# Designing a minibinder against GldH

The target was the gliding motility lipoprotein GldH from Lewinellaceae, or possibly one domain of it.

Target sequence: MSLRLTTGLPLLLALLSACGPEITFQEESDLGPAGWAYADSVAFTFPVTDTSARYDLVLSVTHTQDFPFQNFYTRLATHLPDGTVLTQPLSLQLADTFGDWYGECSGTECTADISLQTGTRFTQLGEHRLVVAQFSRQDPLEEVTGIGFRIVKREE

The starting design was a minibinder of 79 residues: NEQLDQYLETFLDEFREELKRNPDSPQETLEDFSRMFRTFLEQTLREQGGGKLSEEDKKLIEEMVERFRARMEEIIRQQ

Co-folded model of the target and the binder:
């Protein structure tokens, strides 16, 4: 007697997949094999259409397993629609104190997620631009291969 | 400038942490942090000035870097 009771399992898995977070913006920039120079900023341009919702802002860093430091330093500049520029230095921590990578590794590369803001609201509608530059000890900075940015909308 | 003073204090905090991690070469760490702070200030003021550094900006950067170096030397003396 063969029993065909497999139709319920695929539907259950589909329901679980539908409960994921809403990503409203996601872009990645590849850094070339010549390294990331001080003069080479990465920019992310995104529209804001809702100032009442809450968002998580996440920067991702892709680096090789040969990256020689536990962290590196960035300058984050946020250009608001009204022309205001908000600038802050940020150390991006890629490894713990034992030298173990925080990021998810696959082959020769690891990707670390760095939370910039959690549960924040935007104060202005319109086009925003996030500019990321490095100012670490090396020019160019080698072994960092990508910088990404995503915005995740929280449920109300 | 209040913003630049806040940056200076942030960089001093990071310098203290680096000395804990790597105490054997404090003068090399000082030179590294001097260059990093200079680079950060140049990037910030250039962006605020539409892609240019004025002569006033360059003078301000040198003053802030000299203050930062003096503060780092004092921290090293506390070791």
């Amino acid at each position: 007697m063969s029993l065909r009771l497999t139709t319920g399992l695929p539907l259950l898995l589909a329901l679980l997949s539908a409960c994921g977070p809403e990503i409203t913006f996601q872009e990645e920039s590849d850094l070339g094999p010549a390294g990331w120079a001080y003069a080479d900023s990465v920019a992310f341009t995104f529209p804001v259409t809702d100032t009442s919702a809450r968002y998580d802002l996440v920067l991702s860093v892709t680096h090789t397993q040969d990256f020689p430091f536990q962290n590196f330093y960035t300058r984050l500049a946020t250009h608001l629609p009204d022309g205001t520029v908000l600038t802050q230095p940020l150390s991006l921590q890629l490894a713990d104190t034992f030298g173990d990578w925080y990021g998810e590794c696959s082959g020769t590369e690891c990707t670390a997620d760095i939370s910039l803001q959690t549960g924040t609201r935007f104060t202005q509608l319109g086009e925003h631009r996030l500019v990321v530059a490095q100012f670490s000890r090396q020019d160019p900075l080698e072994e960092v291969t990508g910088i990404g940015f995503r915005i995740v909308k929280r449920e109300e | 400038n209040e913003q630049l003073d806040q940056y200076l204090e942030t960089f001093l905090d990071e310098f203290r942490e680096e000395l804990k991690r790597n105490p054997d070469s404090p003068q090399e760490t000082l030179e590294d942090f001097s260059r990093m702070f200079r680079t950060f200030l140049e990037q910030t003021l250039r962006e605020q000035g539409g892609g240019k550094l004025s002569e006033e900006d360059k003078k301000l950067i040198e003053e802030m870097v000299e203050r930062f170096r003096a503060r780092m030397e004092e921290i090293i003396r506390q070791q």

The site on GldH lay across a set of strands and neighboring loops. Target Tyr38, Tyr73, Pro89 and Phe135 offered rings to pack against, Arg75 and Arg137 supplied positive charge, and the backbone of Thr87 was available for hydrogen bonding. The binder met this surface with Tyr7, Phe11, Glu14 and Glu18 on its first helix, and with a stripe of residues from Asp32 to Glu47 on its second.

All structures and binding effects described here were predicted by computation, and none was measured in a laboratory. Each trial was built on the best design so far, called the baseline, and compared with it.

## Trial 1: F11Y

Predicted affinity fell sharply after F11Y. Binder Phe11 had rested against target Pro89 and Phe135, but the tyrosine variant could not be placed reliably on the target. Burying a hydroxyl between nonpolar rings may have been costly, though no contacts were available to confirm this.

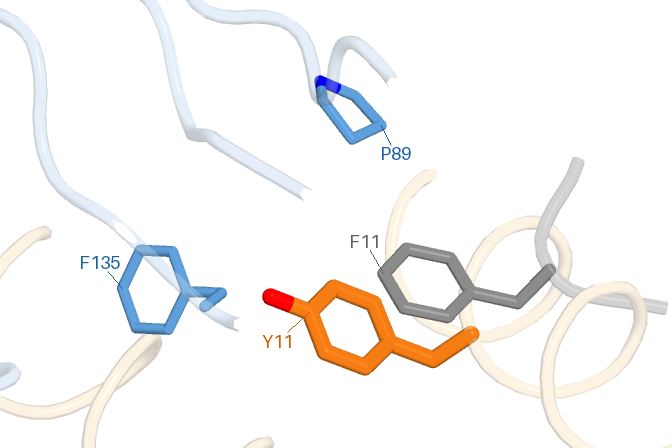
Binder edit F11Y near target Pro89 and Phe135, with the old side chain gray, the new one orange and target residues blue. These views use one predicted model apiece and draw its polar contacts as dashes; a bond that most other predictions lack is treated as absent in the text.

## Trial 2: Y7W

For Y7W, the computed binding verdict was favorable. Binder Trp7 kept the tyrosine's hydrogen bond to the backbone of target Thr87 and its contact with Pro89, while adding packing against Thr87. The larger indole probably covered more of the strand while still offering a hydrogen bond donor. Y7W joined the baseline.

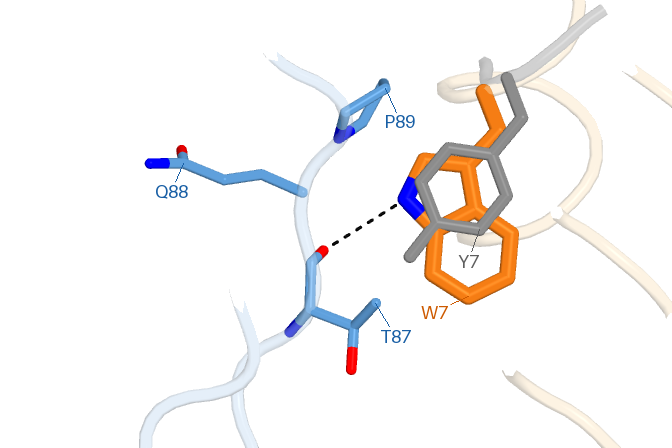
Binder edit Y7W beside target Thr87, Gln88 and Pro89.

## Trial 3: F40T

In predicted binding, F40T was a step backward. Binder Phe40, on the second helix, had spanned target Arg75, Thr87, Gln88, Pro89 and Phe135, whereas threonine reached only Arg75. The binder shifted, separating its Trp7 from target Pro89 and its Phe11 from target Phe135. This suggested that the ring helped seat both helices.

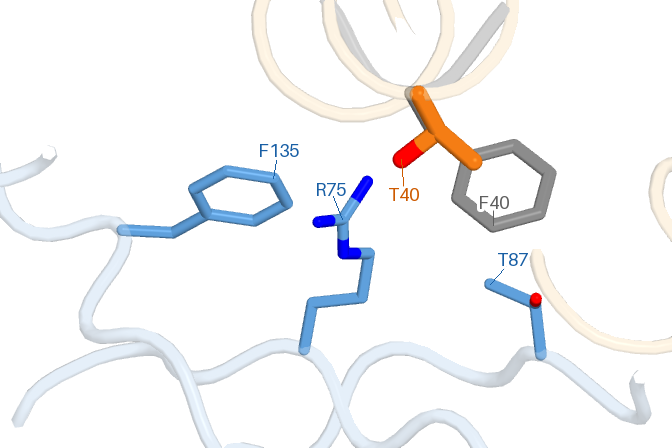
F40T near target Arg75, Thr87 and Phe135, with the old binder laid onto the new pose.

## Trial 4: Q43E

The binder carrying Q43E underperformed the baseline in modelled binding. Its Gln43, on the second helix, had hydrogen bonded to the backbone of target Tyr38 and Gln134. Glutamate still lay against target Arg75 but lost those bonds, plausibly because a carboxylate cannot donate hydrogen bonds as an amide can.

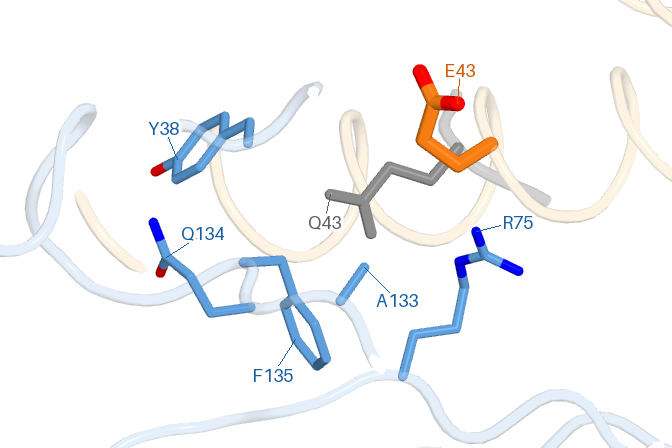
Binder edit Q43E among target Tyr38, Arg75 and Gln134.

## Trial 5: Q43M

Predicted affinity increased following Q43M. Binder Met43 also gave up the backbone hydrogen bonds, but it nestled against target Tyr38, Ala133 and Phe135 as well as Arg75. A flexible nonpolar chain apparently repaid the loss with packing that glutamate had not supplied. Q43M was carried forward alongside Y7W.

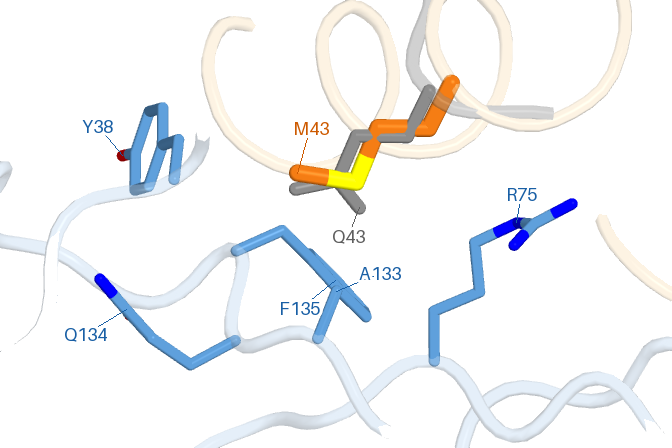
Binder edit Q43M among target Tyr38, Arg75, Ala133 and Phe135.

## Trial 6: W7N

The verdict on W7N was strongly unfavorable for predicted binding. Binder Asn7 retained the hydrogen bond to target Thr87 and the contact with Pro89, but no longer packed against Thr87. Farther away, binder Glu18 lost its salt bridge to target Arg137. New hydrogen bonds from binder Gln3 did not compensate, suggesting that the indole's broad surface mattered.

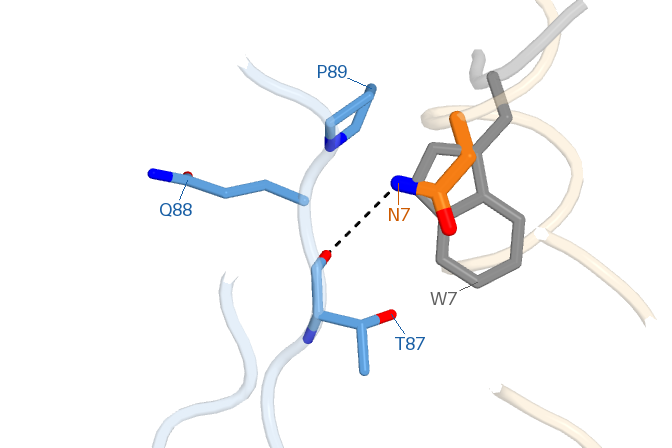
Binder edit W7N beside target Thr87, Gln88 and Pro89.

## Trial 7: E18K

In computed binding, E18K was a setback. Binder Glu18 had formed a salt bridge with target Arg137, while lysine found no lasting partner. Reversing the charge removed an attraction and may have introduced repulsion from this loop.

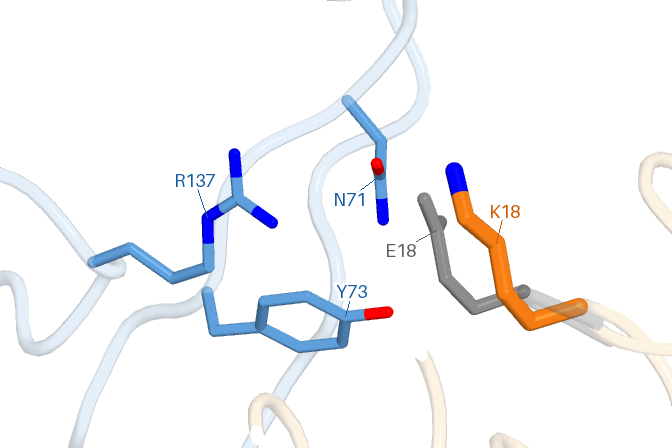
Binder edit E18K near target Asn71, Tyr73 and Arg137.

## Trial 8: T44V

With T44V, the binder was predicted to bind far less well than the baseline. Its Thr44, on the second helix, had hydrogen bonded to target Arg75 and leaned on Thr87. Valine merely packed against Arg75. Since the two side chains are similar in size, the missing hydroxyl was the likely cause.

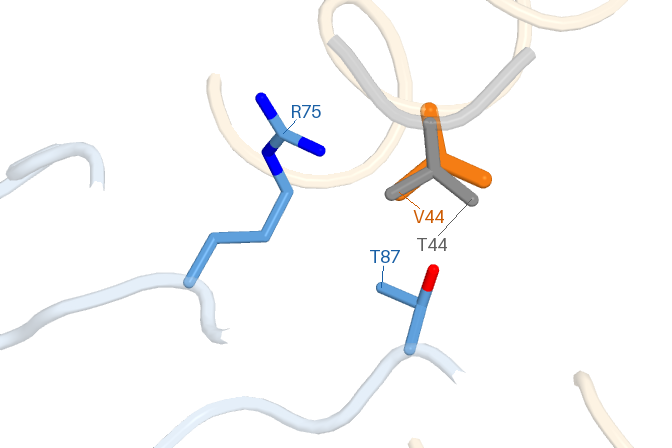
Binder edit T44V beside target Arg75 and Thr87.

## Trial 9: M43Q and T44Q

Modelled affinity dropped steeply after M43Q and T44Q together. Binder Gln43 only grazed target Arg75 and Phe135, where methionine had packed broadly, and binder Gln44 lost the threonine's hydrogen bond to Arg75. The binder also moved, pulling its Trp7 out of its packing on the strand. Neither edit could be blamed separately.

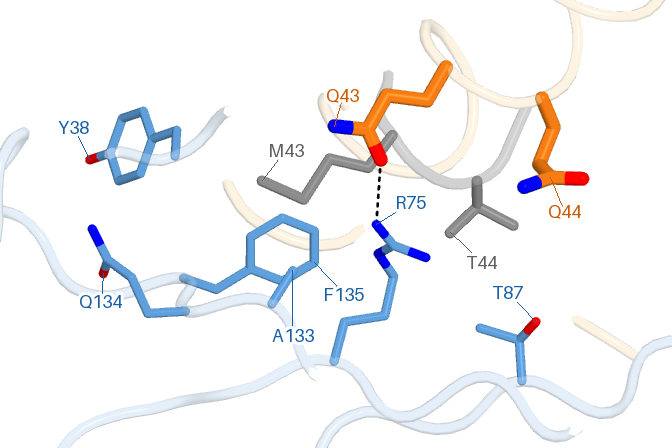
Binder edits M43Q and T44Q near target Tyr38, Arg75, Thr87 and Phe135.

## Trial 10: W7D and E14F

For W7D with E14F, the predicted binding verdict was roughly neutral. Binder Asp7 lost the hold on target Thr87 and only brushed Pro89. Binder Phe14, however, reached target Pro89, Leu90 and Ser91 in addition to Tyr73, which glutamate had already touched. A loss and a gain may have cancelled, and neither edit was kept.

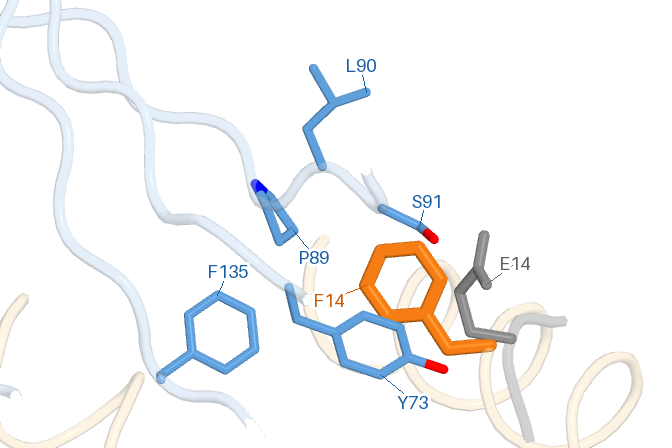
Binder edit E14F beside target Tyr73, Pro89, Leu90 and Ser91.

## Trial 11: F33Y and F40M

In predicted binding, F33Y with F40M was a large step backward. Binder Phe33 had contacted target Tyr73, and binder Phe40 had covered the patch around target Pro89 and Phe135. No dependable arrangement emerged for the variant, so contacts could not explain the result, and the effects of the two edits remained entangled.

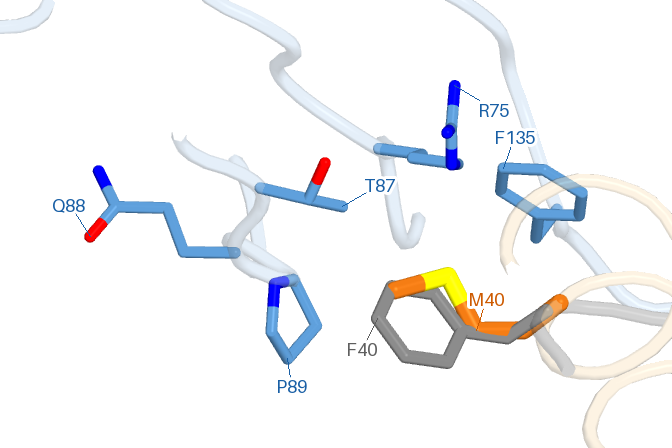
Binder edit F40M among target Arg75, Thr87, Pro89 and Phe135.

## Trial 12: E47H

The binder bearing E47H fell short of the baseline in computed binding. Its Glu47 had made a salt bridge to target Arg75 and a hydrogen bond to His79. Histidine, usually uncharged, scarcely met either residue, so the carboxylate seemed the better match.

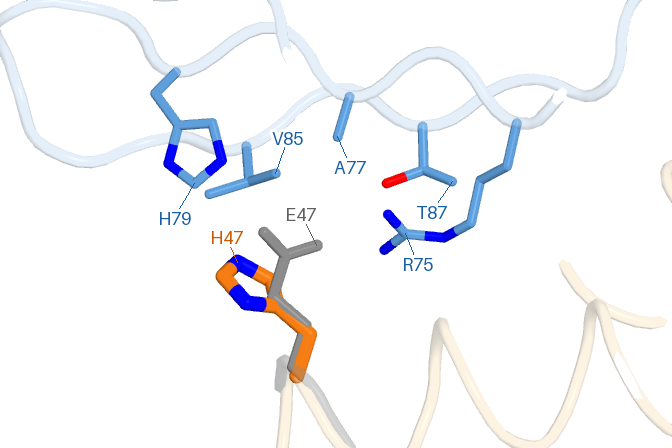
Binder edit E47H near target Arg75 and His79.

## Trial 13: F40T

Predicted affinity decreased greatly when F40T was tried on the baseline that now contained Met43. Binder Thr40 touched only target Thr87. The binder again shifted, this time also breaking the salt bridge from its Glu18 to target Arg137. The nearby methionine apparently could not stand in for the ring.

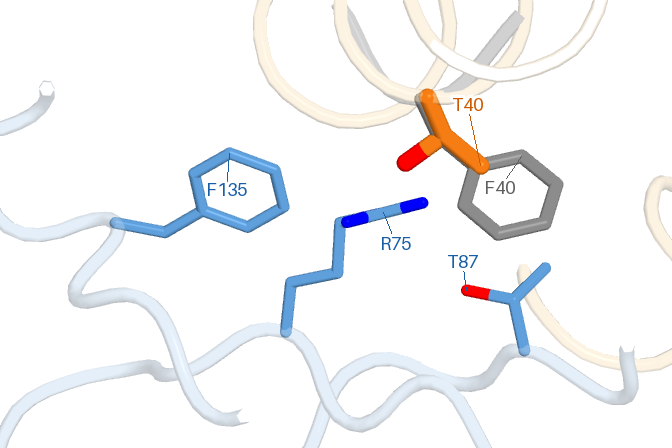
F40T beside target Arg75, Thr87 and Phe135, with the old binder superimposed on the new pose.

## Trial 14: W7D

For W7D alone, the computed binding verdict was strongly unfavorable. Binder Asp7 lost both the hydrogen bond and the packing at target Thr87 and hardly reached Pro89, as might be expected of a short, charged side chain with no donor. Comparison with trial 10, which shared this baseline, indicated that E14F had offset a substantial penalty there.

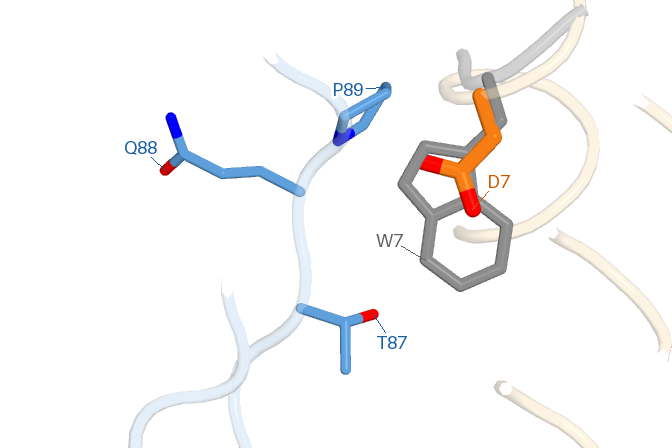
Binder edit W7D beside target Thr87, Gln88 and Pro89.

## Trial 15: F11V and E47S

In modelled binding, F11V with E47S was a major setback. The edits removed the binder ring that had met target Pro89 and Phe135, along with the carboxylate that had engaged target Arg75 and His79. Either loss could have mattered, but the variant's placement was too uncertain to interpret.

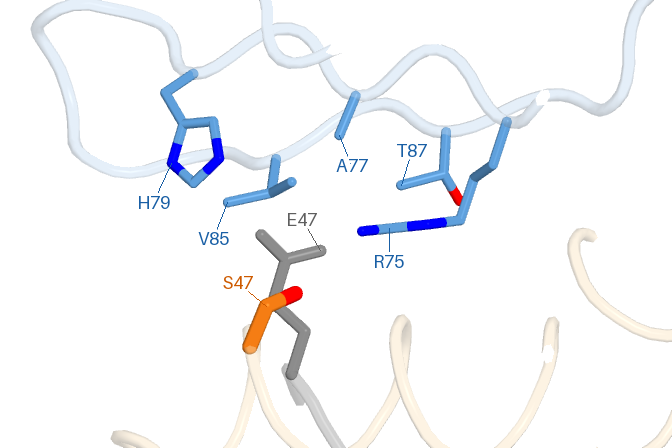
Binder edit E47S near target Arg75 and His79.

## Trial 16: F40W

The binder carrying F40W trailed far behind the baseline in predicted binding. Its Trp40 touched the same target residues as phenylalanine had, but binder Trp7 lost its packing on target Thr87, and binder Phe11 lost target Pro89. The bulkier ring may have crowded its neighbors. Together with F40T, this pointed to a narrow size preference.

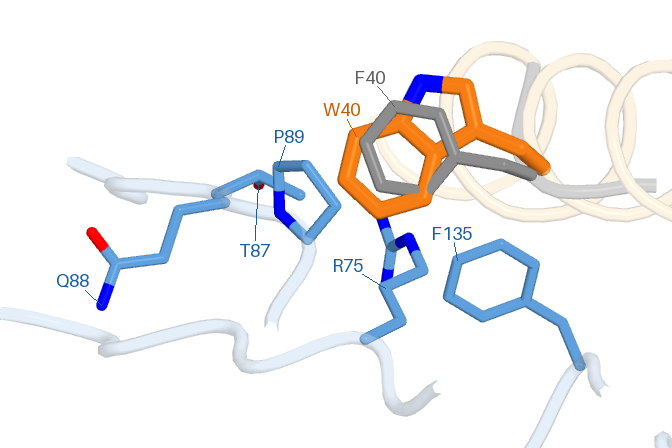
Binder edit F40W among target Arg75, Thr87, Pro89 and Phe135.

## Trial 17: E2Q

Predicted affinity was essentially maintained after E2Q. Neither Glu2 nor Gln2, near the start of the binder's first helix, made persistent contact with the target, which probably explained why the charge mattered little. The edit was not retained.

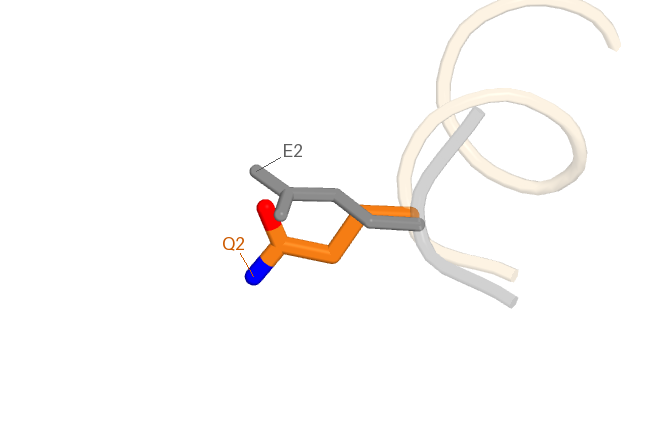
Binder edit E2Q, with no target residue close enough to be drawn.

## Trial 18: W7S

The modelled binding verdict on W7S was heavily unfavorable. Binder Ser7 still touched target Pro89 but neither bonded to nor packed against Thr87. New hydrogen bonds from binder Gln3 and Glu14 did not make up the difference. Like asparagine and aspartate, serine seemed too small to replace the indole.

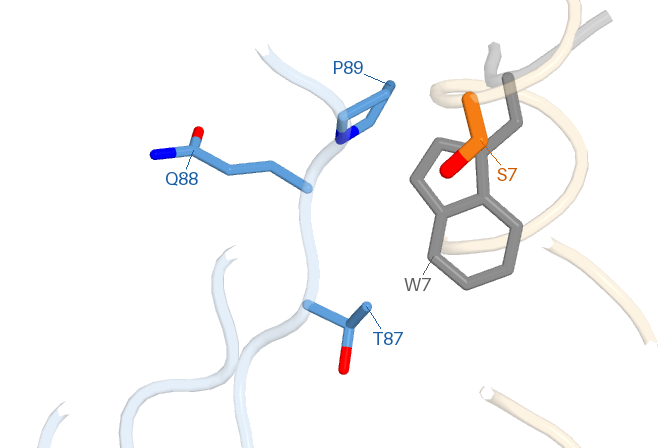
Binder edit W7S beside target Thr87, Gln88 and Pro89.

## Trial 19: E14F and T39V

In predicted binding, E14F with T39V was an improvement over the baseline. Binder Phe14 again extended beyond target Tyr73 to Pro89, Leu90 and Ser91, while binder Val39 kept the threonine's contacts with target Tyr38 and Phe135. Binder Arg21 no longer sat near the like charge of target Arg137 and instead hydrogen bonded to Asn71 and Tyr73. Trials 10 and 14 made E14F a likely contributor, but the effect of T39V was never isolated. Both edits were kept.

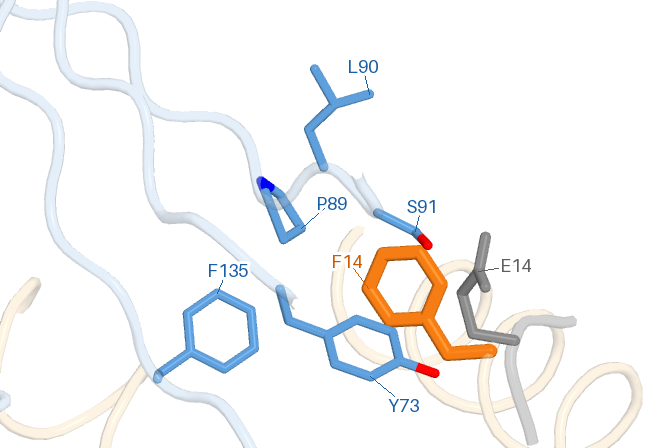
Binder edit E14F among target Tyr73, Pro89, Leu90 and Ser91.

## The final design: Y7W, E14F, T39V and Q43M

The design from trial 19 was the best overall. It was predicted to bind far better than the starting design, and its interface was modelled with confidence.

Final sequence: NEQLDQWLETFLDFFREELKRNPDSPQETLEDFSRMFRVFLEMTLREQGGGKLSEEDKKLIEEMVERFRARMEEIIRQQ

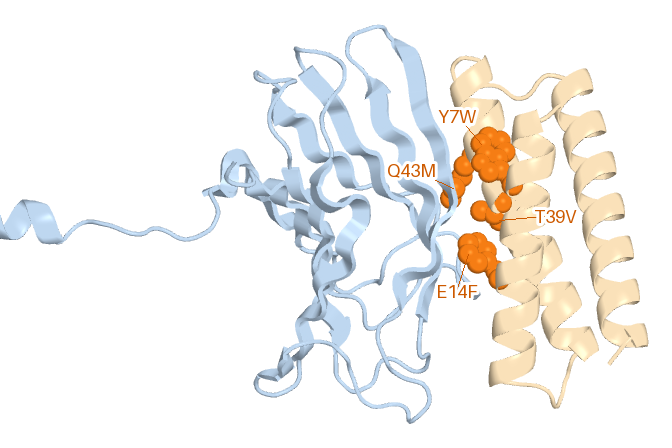
The final complex, with the target pale blue, the binder pale orange and the side chains changed by Y7W, E14F, T39V and Q43M as orange spheres.

## What GldH wants from a binder

The predictions favored an aromatic core around target Pro89 and Phe135. On the binder, this meant tryptophan at position 7, to cover target Thr87 and bond to its backbone, and phenylalanines at positions 11, 14 and 40. Binder Met36, Val39 and Met43 extended the nonpolar surface, with methionine preferred over glutamine or glutamate at position 43.

Around that core, the predictions favored polar partners for the target's arginines: binder Glu18 for target Arg137, and the hydroxyl of binder Thr44 and carboxylate of binder Glu47 for target Arg75.

The binder changes to avoid, by the same predictions, were small polar residues at position 7, tyrosine at 11, threonine or tryptophan at 40, and removal of those arginine partners. Added bulk appeared useful only where it covered more target surface without disturbing the rest of the core.